Reading the interface of a minibinder, one swap at a time

The target is an RNA polymerase alpha subunit C-terminal domain-containing protein from Chloroflexota, and the binder is a 63-residue miniprotein.

Target sequence: MPGSQETTELLSRLLQVAAGVGKLEIVRELIRRGAIPPKGFQDLIETVHDPYWKIPDGTSIKRLLLARIVAPGFFEEPIERLKLSPRILNSLNRAHVTNLGQVFDLSDDELLHIRNFGEKSLLELKDQLEPLMYEHDEMPPADY

Starting binder: SERRRRALRAAFRLFVPPRDGITFDEAEREARESGLADLIADGNDEKATFLLRLAYEEMRRNR

The binder rests mainly on its first and fourth helices. Along helix 1, Arg4 and Leu8 meet the target near Ile69 and Met133 to Asp137, Phe12 lies against the helix carrying target Lys126 and Glu130, and Phe15 covers target Lys62, Leu65 and Leu66. Helix 3 and the following loop touch target Arg68 and Ile69. On helix 4, Phe50 and Leu54 cover a nonpolar patch around target Ala19, while Glu58 hydrogen-bonds to the backbone of target Ile61 and Lys62.

All structures and outcomes here come from computer prediction, and none has been checked by experiment. Each round makes a swap in the template, meaning the best design so far.

Round 1. F15M, set against the target, gives a predicted loss in affinity. Binder Phe15 packs against target Lys62, Leu65 and Leu66, whereas the methionine variant cannot be placed reliably. A broad, rigid ring probably covers this patch better than a flexible chain, though the new contacts are unknown.

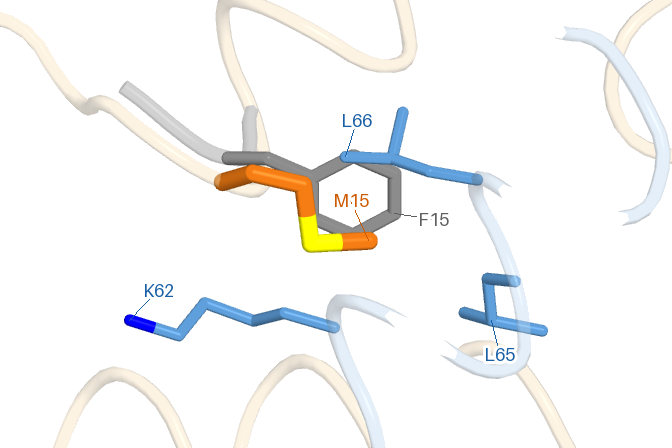
F15M beside target Lys62, Leu65 and Leu66, with the old side chain gray, the new one orange and target residues blue. Each close-up shows one of several predicted models, with close polar atoms joined by dashes; some don't hold up in repeat predictions, and the text doesn't count them.

Round 2. Should R61K be adopted, the target is expected to be held about equally tightly. Binder Arg61, on helix 4, touches target Val21 and hydrogen-bonds to its backbone, but also sits near the like charge of target Lys23. Lysine makes no lasting contact, which suggests that arginine adds little on balance. The template keeps Arg61.

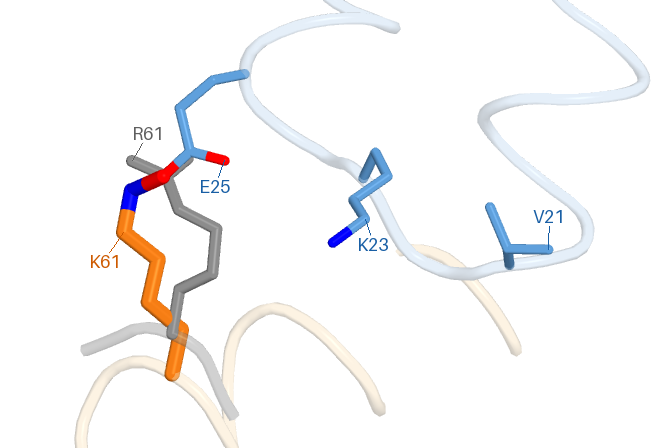
R61K with target Val21, Lys23 and Glu25.

Round 3. The binder bearing F12H is predicted to engage the target less tightly than the template does. Binder Phe12 lies across target Lys126, Leu129, Glu130 and Met133. With histidine, no dependable arrangement emerges. Its smaller, more polar ring may be a poor match for the nonpolar parts of those side chains.

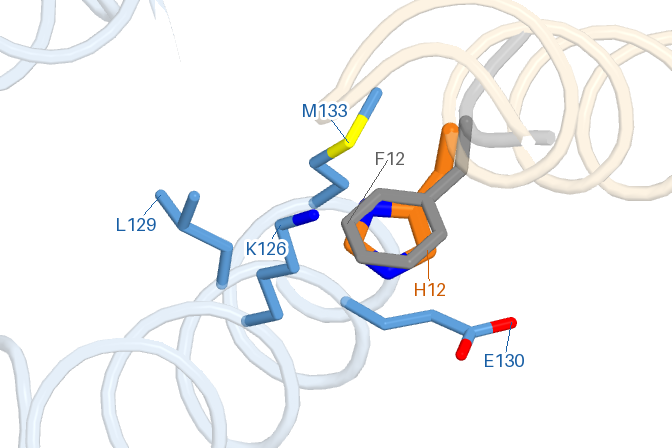
F12H laid onto the earlier design's pose, with target Lys126, Leu129, Glu130 and Met133.

Round 4. R4A is computed to be strongly unfavorable. Binder Arg4 hydrogen-bonds to the backbone of target Ile69 and His136 and leans on Asp137 and Met139. Alanine has neither the reach nor the side-chain donors for this, and the variant's placement becomes uncertain, so arginine seems to anchor this end of helix 1.

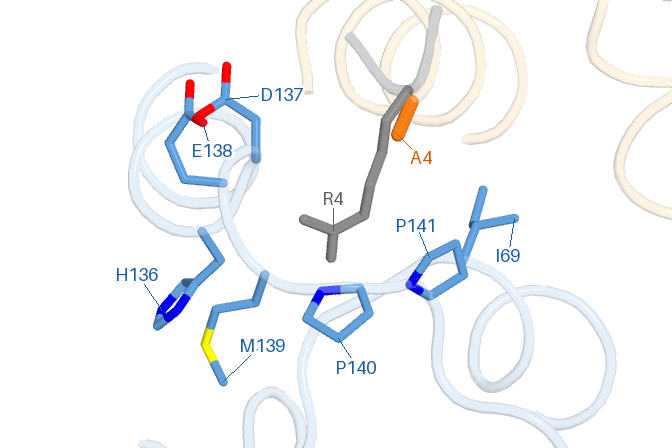
R4A laid onto the earlier design's pose, with target Ile69 and His136 through Pro141.

Round 5. P17M brings a predicted gain in affinity. Binder Pro17, in the loop after helix 1, makes a backbone hydrogen bond to target Lys126. Methionine instead packs against that lysine, and the backbone of binder Val16 takes over the bond. The added packing plausibly outweighs the contacts that lapse at target Leu66 and Ile69. P17M enters the template.

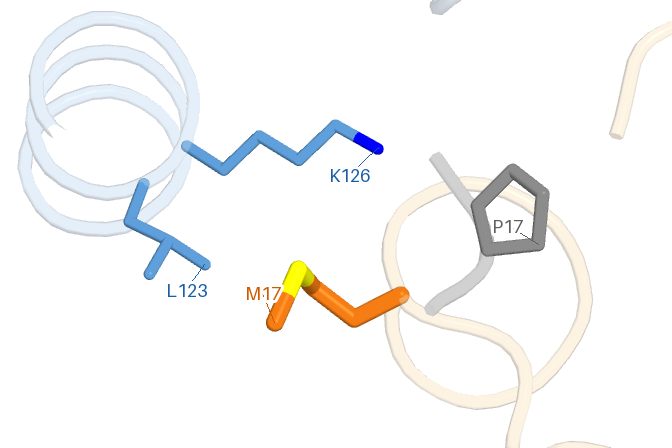
P17M with target Leu123 and Lys126.

Round 6. With F12Y, the target is expected to be held more tightly. Tyrosine preserves the ring's packing against target Lys126, Glu130 and Met133 and adds a hydrogen bond to the Lys126 backbone. The hydroxyl thus appears to find a partner without sacrificing the aromatic surface. Binder Arg4 also recovers its bond to the target Ile69 backbone. F12Y is carried forward.

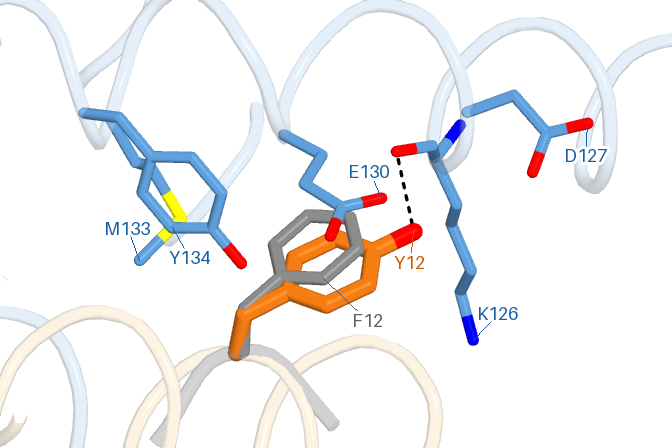
F12Y with target Lys126, Asp127, Glu130, Met133 and Tyr134.

Round 7. The binder bearing E58L engages the target less tightly in the prediction. Binder Glu58 accepts hydrogen bonds from the backbone of target Ile61 and Lys62, at the start of a helix, where exposed amides welcome a carboxylate. Leucine touches target Ala19 through Gly22 as well as Ile61, but cannot accept those bonds. The extra packing apparently fails to repay their loss.

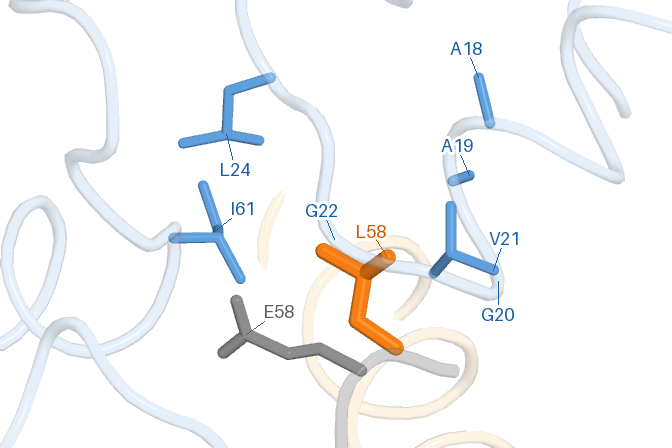
E58L with target Ala18 through Gly22, Leu24 and Ile61.

Round 8. N44D has essentially no computed effect. In the template, binder Asn44 hydrogen-bonds to target Asp43 from the loop before helix 4. Aspartate keeps no stable contact, and binder Phe50 and Leu54 lose some packing. The asparagine's bond therefore seems dispensable, but the swap offers no advantage and is left out.

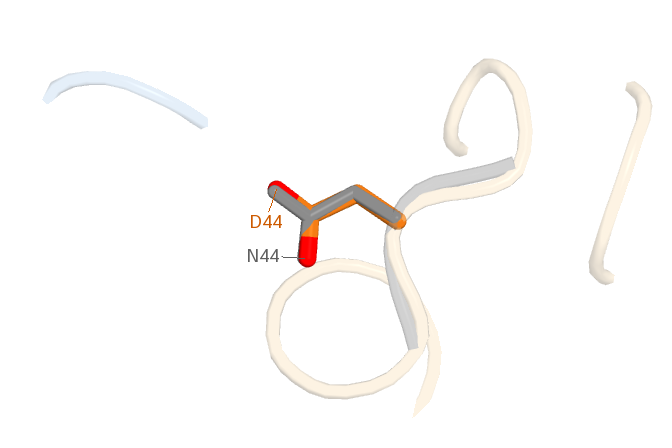
N44D with the old binder laid onto the new pose and no target residue close enough to draw.

Round 9. S1Y gives a modelled loss in affinity. Binder Ser1 has no persistent contact, while tyrosine reaches target Glu138. Meanwhile binder Leu8 loses target Met133 and binder Leu54 loses target Ala19. A new contact at the tip of the chain may be a poor trade for packing deeper in the interface.

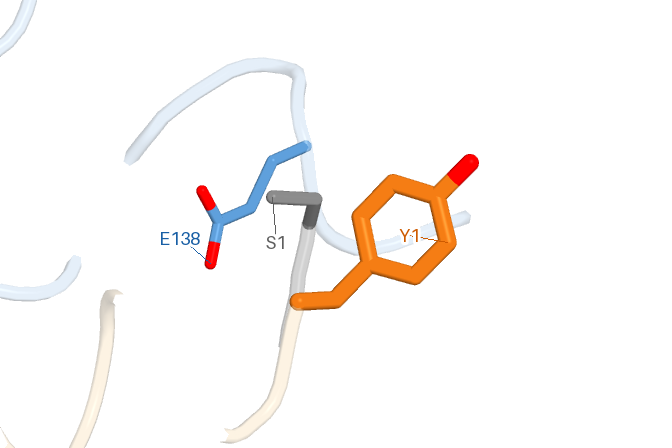
S1Y with target Glu138.

Round 10. Should M17E be adopted, the target is expected to be held more weakly. In the current template, binder Met17 rests on target Leu123 and Lys126. Glutamate retains only the lysine, with no salt bridge, and binder Tyr12 stops packing on that residue. The site seems to value nonpolar surface above an opposite charge.

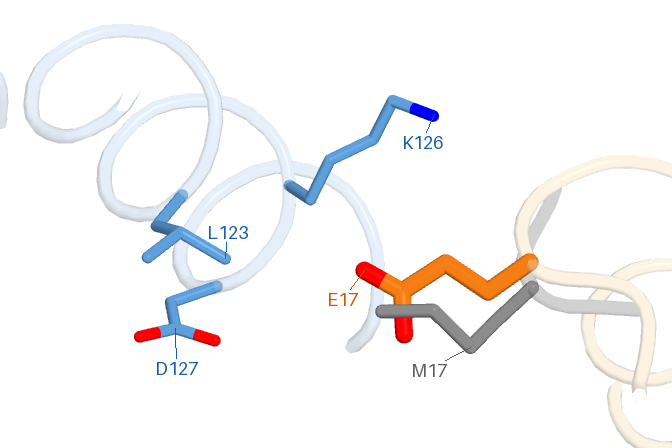
M17E with target Leu123, Lys126 and Asp127.

Round 11. The binder bearing R63K is predicted to engage the target about as tightly as the template does. Either side chain at the binder's last position only grazes target Asp109. Exchanging one positive residue for another at the rim changes little, and Arg63 stays.

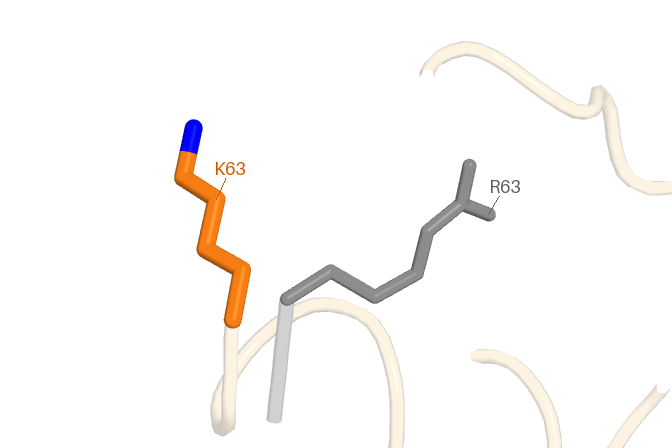
R63K, with no target residue close enough to draw.

Round 12. Y12A is strongly unfavorable in the model. Alanine touches only target Glu130, giving up the tyrosine's packing on Lys126 and Met133 and its hydrogen bond. Binder Met17 also loses target Leu123. The large ring probably both fills this site and steadies the nearby loop.

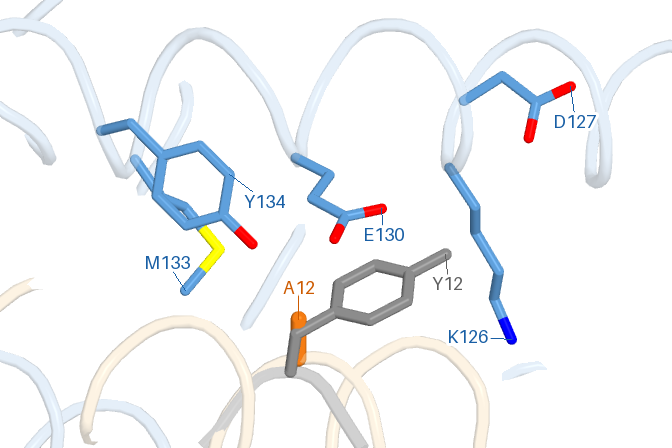
Y12A with target Lys126, Asp127, Glu130, Met133 and Tyr134.

Round 13. L8D brings a large predicted loss in affinity. Binder Leu8 sits among target Ile69, Val70, Met133 and Tyr134, and the aspartate variant finds no trustworthy position on the target. A likely reason is that it puts a short, negative side chain against nonpolar groups, with acidic target Asp137 nearby.

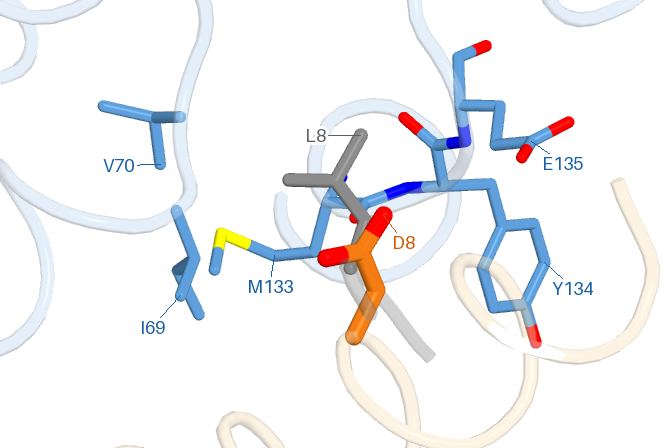
L8D with target Ile69, Val70, Met133, Tyr134 and Glu135.

Round 14. With Y12R, the target is expected to be held more weakly. Arginine touches target Glu130 and forms a salt bridge with it, but gives up the tyrosine's contacts with Lys126 and Met133. Binder Leu8 and Met17 lose packing too. An ion pair apparently cannot replace the ring's broad coverage.

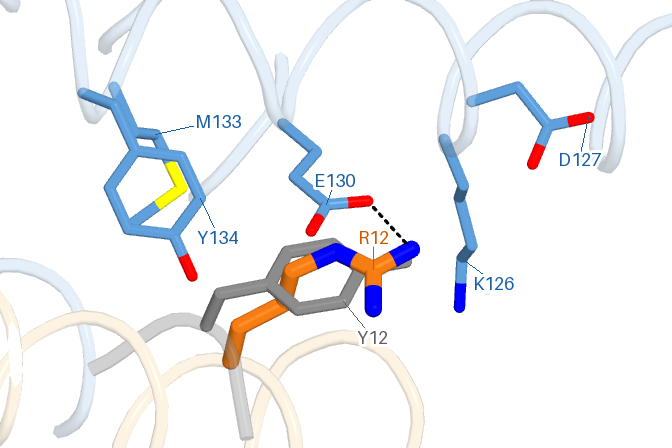
Y12R with target Lys126, Asp127, Glu130, Met133 and Tyr134.

Round 15. The binder bearing L39Y is predicted to engage the target more tightly than the template does. Binder Leu39, on helix 3, touches target Ile69. Tyrosine keeps that contact and gains a hydrogen bond from its own backbone to target Arg68. Binder Leu36 returns to Ile69, while binder Leu8 trades target Val70 and Met133 for Asp137. The benefit may come from a subtle reseating of the binder. L39Y joins the template.

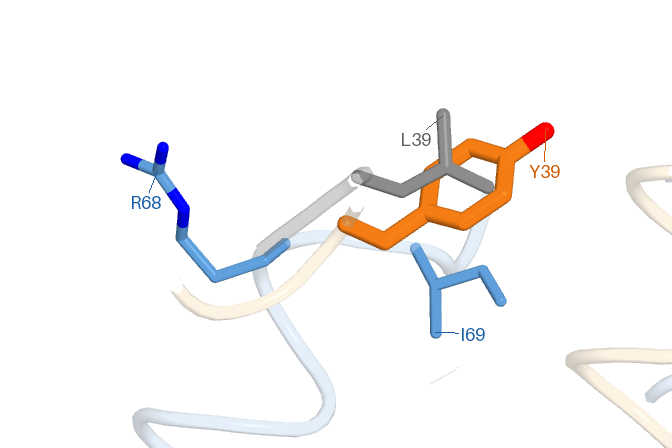
L39Y with target Arg68 and Ile69.

Round 16. L8R is computed to be about neutral. Like leucine, binder Arg8 packs against target Ile69 and Tyr134. It adds a salt bridge to target Asp137 and hydrogen bonds to the backbone of Ile69 and Met133 through Glu135. However, binder Arg4 loses packing on Ile69 and Asp137, and binder Leu36 leaves Ile69. Gains and losses may cancel, and Leu8 is retained.

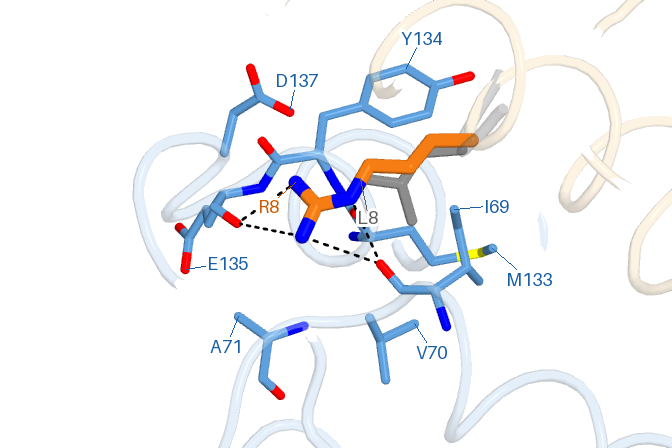
L8R with target Ile69 through Ala71, Met133 through Glu135, and Asp137.

Round 17. R53W gives no appreciable change in predicted affinity. Binder Arg53, on helix 4, just brushes target Ala19 and Gly20. Tryptophan spreads over target Leu15, Gln16, Ala19, Pro38 and Phe41, and the binder shifts position. The contacts do not explain why this added packing earns nothing. The template keeps Arg53.

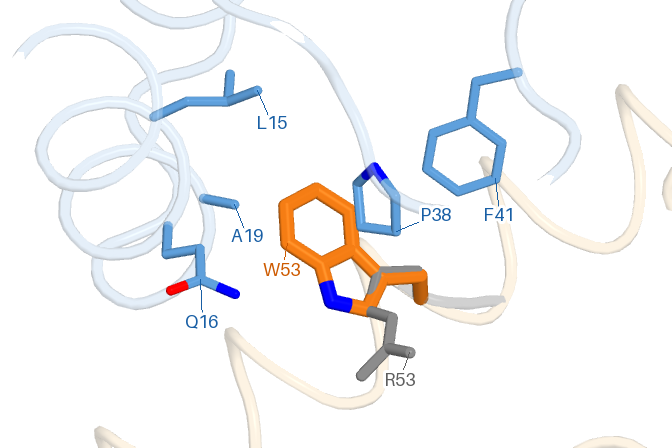
R53W with the old binder laid onto the new pose, beside target Leu15, Gln16, Ala19, Pro38 and Phe41.

The best design overall is F12Y+P17M+L39Y. Its predicted binding is far better than that of the starting design, and its interface is modelled with confidence.

Final binder: SERRRRALRAAYRLFVMPRDGITFDEAEREARESGLADYIADGNDEKATFLLRLAYEEMRRNR

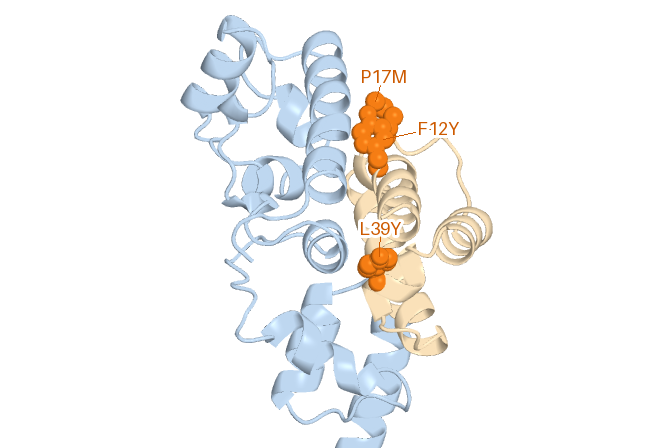
The whole final complex, with the target pale blue, the binder pale orange and side chains that differ from the start as orange spheres.

For this target, the predictions favor a well-packed helix 1 supported by hydrogen bonds to the target's backbone. They favor arginine at binder position 4, and at position 8 a side chain long enough to cover target Ile69 and Tyr134, either leucine or arginine. Position 12 does best with a large aromatic ring, tyrosine above phenylalanine, across target Lys126, Glu130 and Met133. Position 15 prefers phenylalanine against target Leu65 and Leu66. Beyond that helix, the predictions favor methionine at 17 against target Leu123 and Lys126, tyrosine at 39 beside Arg68 and Ile69, and glutamate at 58 facing the Ile61 and Lys62 backbone.

They argue against alanine at binder positions 4 or 12, histidine or arginine at 12, methionine at 15, acidic residues at 8 or 17, leucine at 58 and tyrosine at 1. The swaps tried at 44, 53, 61 and 63 make little predicted difference. Throughout, a new contact is best judged together with the contacts it displaces.